The target is an Archease domain-containing protein from Streptosporangiales.

Target sequence: MVSSGYRAIPRAAGLVVEAWGDSREECLAEAVRAVVDSFAEIGDAVPDGSVEFALAVRDDDALLLTVLDEVIDQIQVEERVPVDVSIDEGTGIAMGEFEIRLATVPLEAVREVGALPEAVQPAGSWFRRESGVWRAHALIEV

Starting antibody Fv, numbered sequentially along each chain: VH: DVQLQESGPSLVKPSQTLSLTCSVTGDSKFSRVWSWIRKFPGNRLEYMGYVFRFGVAVYNPSLKSRISITRDTSKNQYYLDLNSVTTEDTATYYCANRSPRYWGQGTLVTVSA VL: DIVLTQSPATLSVTPGNSVSLSCRASQSIMVSLHWYQQKSHESPRLLIKYSSIPESGIPSRFRGRGRGTRFRLSINSVETEDFGMYFCQQRSRTPFTFGGGTKLEIK

Predicted structure:
Amino acid sequence: MVSSGYRAIPRAAGLVVEAWGDSREECLAEAVRAVVDSFAEIGDAVPDGSVEFALAVRDDDALLLTVLDEVIDQIQVEERVPVDVSIDEGTGIAMGEFEIRLATVPLEAVREVGALPEAVQPAGSWFRRESGVWRAHALIEV
Amino acid sequence: DVQLQESGPSLVKPSQTLSLTCSVTGDSKFSRVWSWIRKFPGNRLEYMGYVFRFGVAVYNPSLKSRISITRDTSKNQYYLDLNSVTTEDTATYYCANRSPRYWGQGTLVTVSA
Amino acid sequence: DIVLTQSPATLSVTPGNSVSLSCRASQSIMVSLHWYQQKSHESPRLLIKYSSIPESGIPSRFRGRGRGTRFRLSINSVETEDFGMYFCQQRSRTPFTFGGGTKLEIK
């Protein structure tokens, strides 16, 4: 089994996020962690809010882009930082339906150690299973 | 700052499709998630749904068989289509950001024979 | 859907007095509650986000508190411009439902 993980690589034009895991859900959670850890130290902050929503998406790239877009909206618009992610395929039978839950803390409750993410770029971002390992790659404007 | 303006018909006949446009201007800091909200006579607000920047929409389940929210990023416009309307769809329709912090001025749509 | 119950439906007050408006959620929403004001012929205005954080430009007489299922909006020393409708909205789970509103009117 491959250990799940992530890395965030600063570049002149932004941030490259790479994530991997044994499942779609683990890999996506690591991608979110990569974005958050690039700018924030969570410390002892305890979630005091959450947001849940259902998505119907056509492919895994769309799932990645939409979840990261929501994470960035939480940070930039809601001024909240996602610190935990759960992703379930819904109880319905429809293919490509997911229930997403982000647990969040106030932005002012974290120590900012990098530039806030501004947007995920769809070109050059992807999410797929390769040789039994889920991998995500995302280009983030900062 | 961001400015939102609804446009579309003010009168729609029952069974037709209600189609509205939201035009977005001004400095949008990074979020492009926009929503539609309506206010019925009697001051009841209903969150109808929103669309993500990449075209995925989230709908109020009470409307999901009749609603479509879409976008055209080249025009900075967002659209609401509500099918098979009845007089109970008479309301003031607002576009807004997802939070919402920014609201359009609202447009009254009357559904009447 | 998460149901928000606002009370009272109508609140009559003499300017200068203070009031408190209630919003109750059908399940815990932690602090994910917003408060809006809507005056006649205007769009809603965000007052308080995440239970207690005032939006920029909101007068300090507006204060929010609460978490879990019980929330309150306080208005200290009500002014004539404060009369209108007040709505709570939950932001915890889609659809992001609103309460039925409280009408604040002059006594």

All structures and binding effects described here are computed predictions, and none has been measured.

Round 1 pairs heavy-chain F52I with heavy-chain V58M, both in CDR-H2. The predicted affinity of this variant, set against the starting design, comes out far behind. Heavy-chain F52 lies against target L55, T66 and E70, whereas isoleucine only grazes target T66 and D69. Heavy-chain position 58 is marginal either way, with valine skimming target A54 and L55 and methionine only A54. Lost aromatic packing is the likelier cause, although the two substitutions are not separated. The starting design remains the running best.

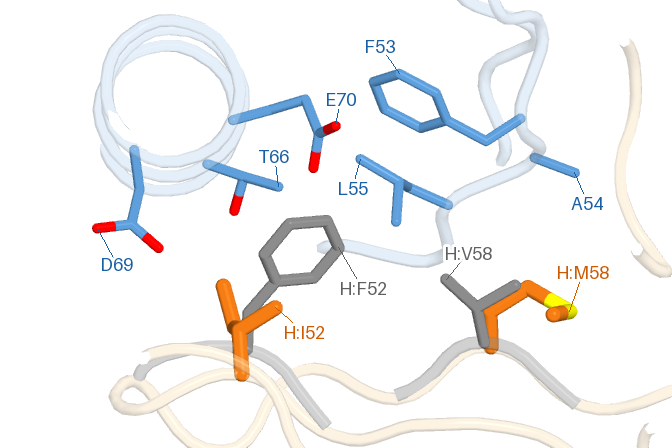
Heavy-chain F52I and V58M, with old side chains in gray, new ones in orange, and target residues including A54, L55, T66 and E70 in blue. Throughout, dashed lines are the polar contacts of just the one model drawn; the text follows the consensus of the predictions, so the two can differ.

Round 2 tries heavy-chain V56L in CDR-H2. With it applied, binding to the target is predicted to stay about the same. Valine and leucine both rest on target V57 and T66, so this patch appears to accept a slightly larger aliphatic side chain without rewarding it. Valine stays.

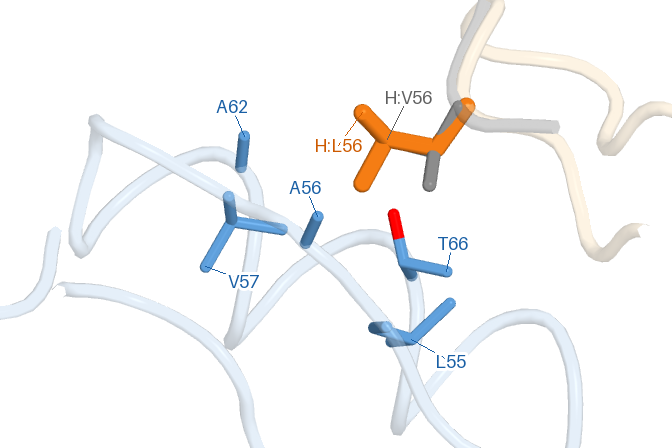
Heavy-chain V56L beside target L55, V57 and T66.

Round 3 is light-chain R93K, in CDR-L3. The predicted outcome is a gain of affinity. Arginine lies along target E52 and forms a salt bridge with it; lysine keeps the packing but, in this structure, lacks the bridge. Elsewhere, heavy-chain F52 trades its contact with target L55 for one with D69. The positive charge beside an acidic residue is conserved, and these contacts do not readily explain the gain. The substitution enters the running best.

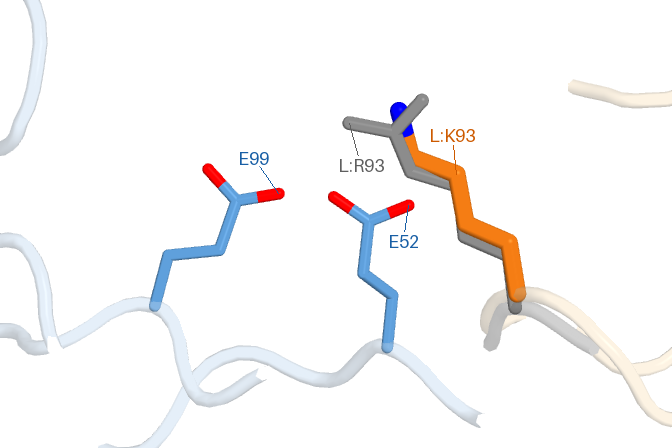
Light-chain R93K with target E52 and E99.

Round 4 makes light-chain S32D in CDR-L1. Modelling suggests that it enhances recognition of the target. Serine hardly reaches target G49 and S50, while aspartate settles against G49 and hydrogen-bonds to the S50 backbone. A carboxylate is a good acceptor for an exposed backbone amide, which plausibly anchors the loop to this target strand. Further away, heavy-chain F30 picks up target Q76, heavy-chain F52 returns from target D69 to L55, and light-chain K49 loses its salt bridge with target E79. The aspartate is carried forward.

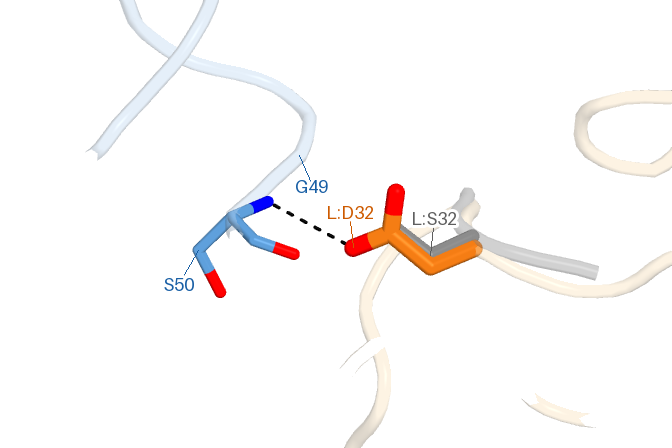
Light-chain S32D with target G49 and S50.

Round 5 tests light-chain M30L, also in CDR-L1. The modelled grip of this variant on the target neither tightens nor loosens appreciably. Leucine covers target D48 and G49 just as methionine does, suggesting that this contact needs neither the sulfur nor the flexibility of an unbranched side chain. The running best keeps methionine.

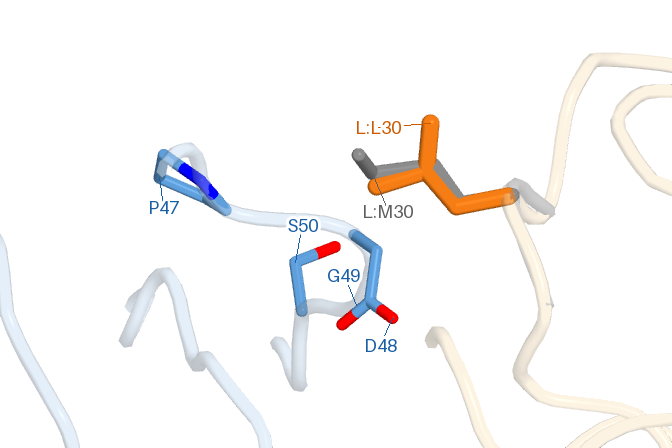
Light-chain M30L beside target P47, D48, G49 and S50.

Round 6 changes the neighbouring residue with light-chain V31Y. Set against the running best, its computed affinity comes out far behind. Tyrosine retains both the packing on target D48 and the main-chain hydrogen bond to it that valine makes. Heavy-chain F52 loses target L55, while heavy-chain R53 gains a backbone hydrogen bond to target D69 and heavy-chain V58 meets target F53. These changes do not account for so large a loss, though shifts in the other chain hint that the bulky ring alters how the Fv sits. The substitution is dropped.

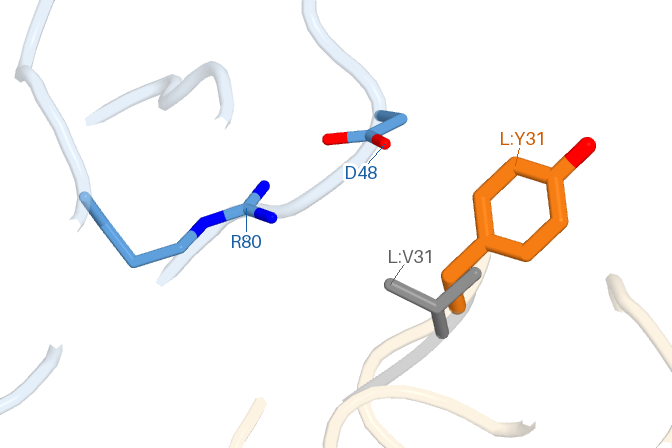
Light-chain V31Y with target D48 and R80.

Round 7 tries light-chain V31A at the same position. With alanine in place, binding is expected to be greatly reduced. The main-chain hydrogen bond to target D48 disappears, and packing on that residue dwindles to a glancing touch. Valine's branched side chain may help hold the loop where its backbone can pair with the target's. Since both a smaller and a much larger residue fare badly, the position seems to need a close fit. Valine is retained.

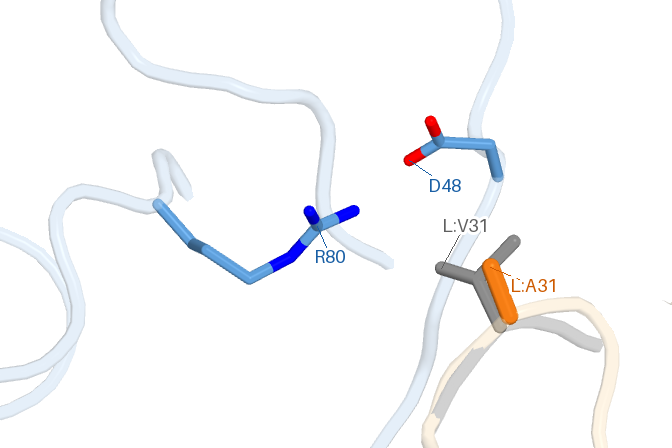
Light-chain V31A with target D48 and R80.

Round 8 is light-chain Y50E, in CDR-L2. The prediction is a loss of affinity. Tyrosine hydrogen-bonds to target E78 and leans on target R80; glutamate gives up that hydrogen bond, stays against R80 and adds a salt bridge to it. Light-chain K49 regains its bridge to target E79, heavy-chain F52 and V58 reach target D69 and F53 respectively, and heavy-chain F30 loses target Q76. One reading is that placing a carboxylate near acidic target E78 costs more than the new ion pairs return. Tyrosine stays.

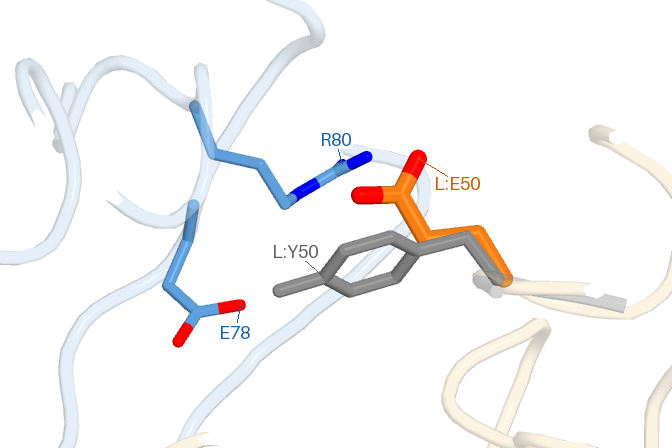
Light-chain Y50E with target E78 and R80.

Round 9 combines heavy-chain F54R in CDR-H2 with light-chain Y50F. Modelling suggests that the pair severely hinders recognition of the target. The variant cannot be placed reliably on the target, so its new contacts are unknown. In the running best, heavy-chain F54 nestles among target L65, D69, V120 and P122, a largely nonpolar site that probably suits a charged arginine poorly. The light-chain substitution removes the hydroxyl that bonds to target E78. This round alone cannot divide the loss between them, and neither is kept.

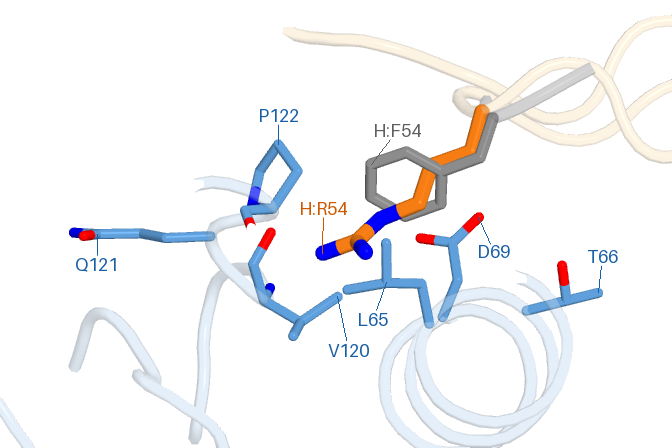
Heavy-chain F54R, with the variant laid onto the earlier design's pose, among target L65, D69, V120 and P122.

Round 10 combines heavy-chain V33I in CDR-H1 with heavy-chain F52Y in CDR-H2. The predicted grip of this variant on the target tightens. Valine only brushes target D69 and D73, whereas the longer isoleucine makes firm contact with D73. Tyrosine preserves the ring's packing on target L55, T66 and E70, extends it to D69, and adds a hydrogen bond to E70. Heavy-chain R53 also gains a backbone hydrogen bond to target D69. Fuller packing and a hydroxyl donor both seem suited to this acidic helix, but neither substitution can be credited alone. Both join the running best.

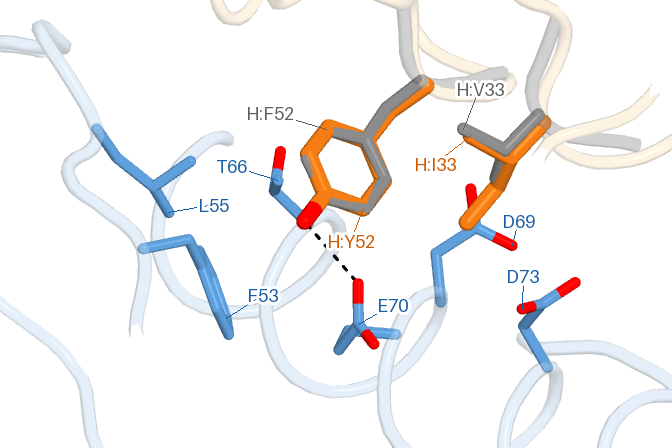
Heavy-chain V33I and F52Y with target L55, T66, D69, E70 and D73.

Round 11 returns to CDR-L2 with light-chain Y50R. Its predicted affinity comes out about even with the running best. Arginine loses the tyrosine's hydrogen bond and packing with target E78, and lies against target R80 despite their like charges. The contacts look poorer and do not explain the tolerance, although nearby acidic target residues may offset the repulsion. The result suggests that glutamate's earlier penalty owes more to its charge or shorter reach than to the missing hydrogen bond. The running best is unchanged.

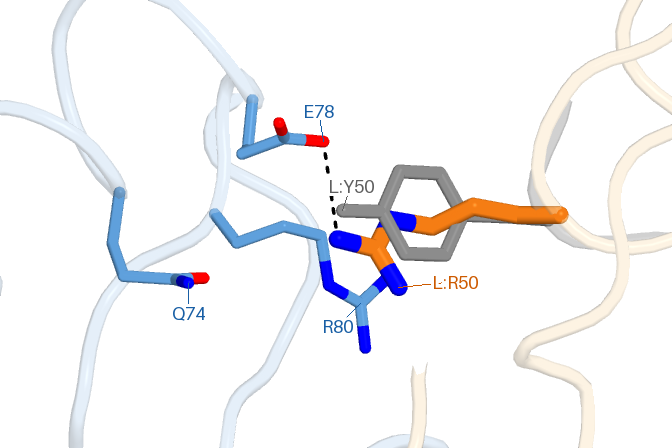
Light-chain Y50R with target Q74, E78 and R80.

Round 12 makes heavy-chain S31T in CDR-H1. With it applied, computed binding is essentially maintained. Neither serine nor threonine holds a lasting contact with the target, so the added methyl group apparently has nothing to engage. Serine stays.

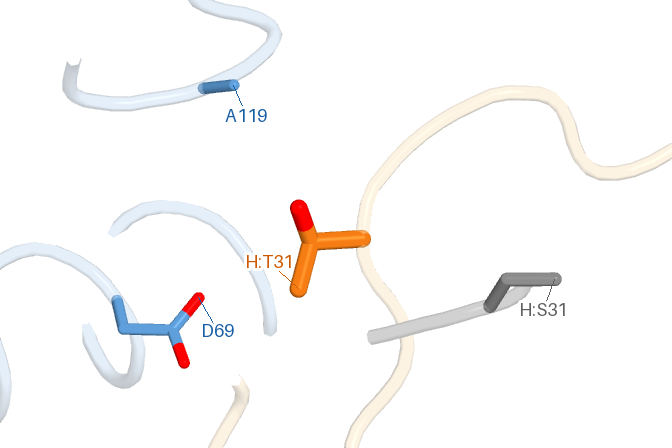
Heavy-chain S31T, with the old binder laid onto the new pose, shown with target D69 and A119.

Round 13 is light-chain Y50F on its own. The predicted outcome is no appreciable change in affinity. Phenylalanine keeps the ring against target E78 and R80 and forgoes the hydrogen bond to E78, which again appears dispensable. This points to heavy-chain F54R as the main source of the loss in round 9, with the caveat that the running best has changed since then. Tyrosine is retained.

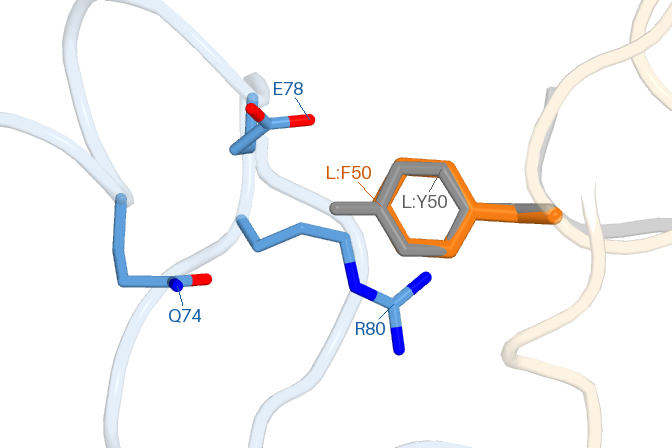
Light-chain Y50F with target Q74, E78 and R80.

Round 14 tries heavy-chain Y52W in CDR-H2. Modelling suggests that it hinders recognition of the target. Like tyrosine, tryptophan touches target L55, T66, D69 and E70 and hydrogen-bonds to E70. It also reaches target F53, but light-chain T94 loses its own contact with that residue. The larger ring may crowd the place where the two antibody chains meet the target, so that its extra reach comes at a neighbour's expense. The running best keeps tyrosine.

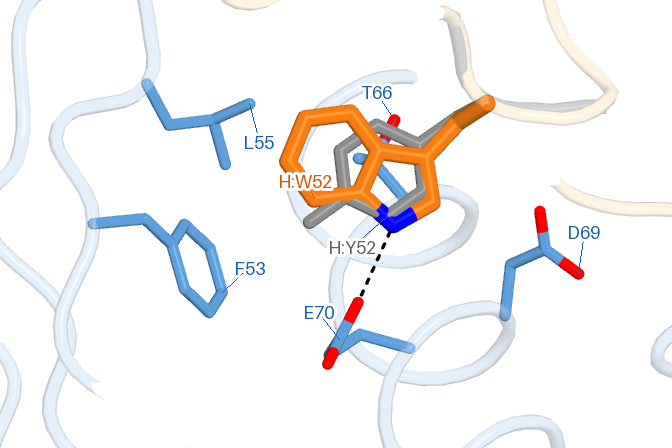
Heavy-chain Y52W among target F53, L55, T66, D69 and E70.

Round 15 tests heavy-chain R98K in CDR-H3. The variant's grip on the target is predicted to be much the same. Lysine reproduces arginine's salt bridges with target E70 and D73, which suggests that a positive charge on a long side chain serves here without the particular geometry of a guanidinium group. Arginine stays.

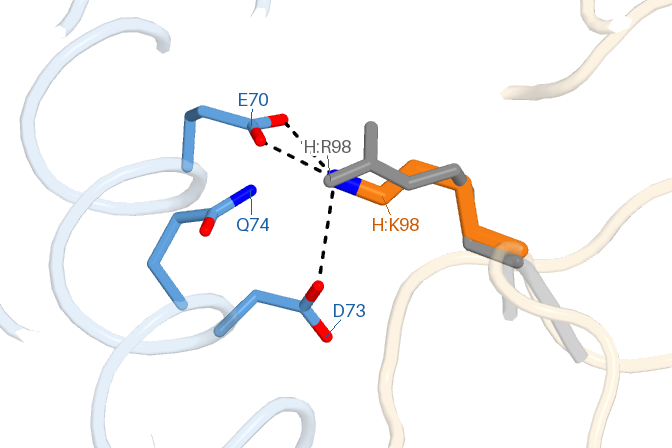
Heavy-chain R98K with target E70, D73 and Q74.

Round 16 makes heavy-chain S99H, also in CDR-H3. Its modelled affinity, set against the running best, comes out about level. Histidine preserves serine's hydrogen bond to target E78 and adds packing against target V77. There seems to be room for the ring, but the extra contact brings no evident benefit, and the substitution is not carried forward.

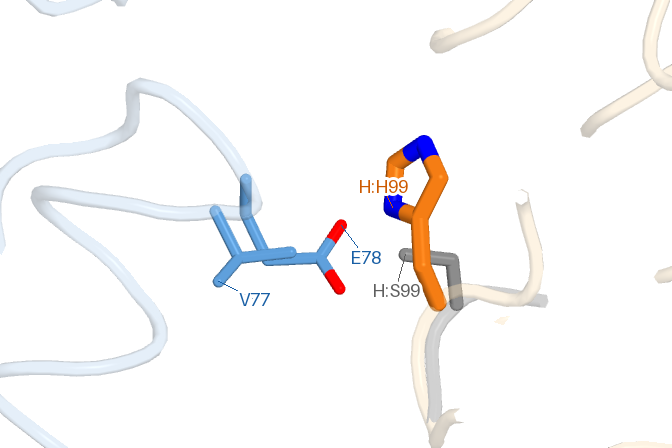
Heavy-chain S99H with target V77 and E78.

The best design overall is the one from round 10, carrying heavy-chain V33I and F52Y with light-chain S32D and R93K. It is predicted to bind far better than the starting design, and its interface is modelled with confidence.

Final sequence: VH: DVQLQESGPSLVKPSQTLSLTCSVTGDSKFSRIWSWIRKFPGNRLEYMGYVYRFGVAVYNPSLKSRISITRDTSKNQYYLDLNSVTTEDTATYYCANRSPRYWGQGTLVTVSA VL: DIVLTQSPATLSVTPGNSVSLSCRASQSIMVDLHWYQQKSHESPRLLIKYSSIPESGIPSRFRGRGRGTRFRLSINSVETEDFGMYFCQQRSKTPFTFGGGTKLEIK

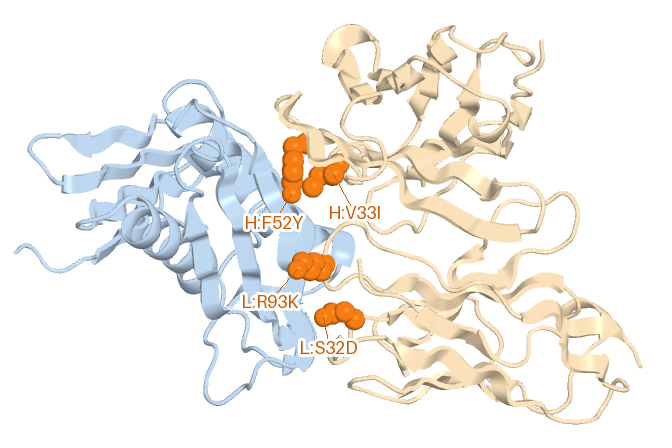
The whole final complex, with the target in pale blue, the binder in pale orange and the side chains that differ from the start as orange spheres.

The predictions favor a heavy chain that meets the target's acidic helix with aromatic packing and positive charge. Heavy-chain position 52 does best with tyrosine bonding to target E70, tested together with heavy-chain I33 against target D73. Heavy-chain F54 is worth keeping in the nonpolar site formed by target L65, V120 and P122. Heavy-chain position 98 takes arginine or lysine opposite target E70 and D73, while heavy-chain 56 accepts valine or leucine and heavy-chain 99 serine or histidine. In the final model, heavy-chain R32 and R53 also engage target E118 and the V120 backbone respectively, though neither is varied.

In the light chain, the predictions favor close pairing with the target strand from D48 to E52. That means valine at light-chain 31, aspartate at 32 for the target S50 backbone, and lysine at 93, which does form a salt bridge with target E52 in the final model. Light-chain S92 and T94 pair with the backbone of target E52, and light-chain R91 bridges to target E78, all untested by substitution. Light-chain position 50 tolerates tyrosine, phenylalanine or arginine, and light-chain 30 methionine or leucine. The predictions disfavor alanine or tyrosine at light-chain 31, glutamate at light-chain 50 and tryptophan at heavy-chain 52. On the weaker evidence of paired substitutions, they also argue against isoleucine at heavy-chain 52 and arginine at heavy-chain 54.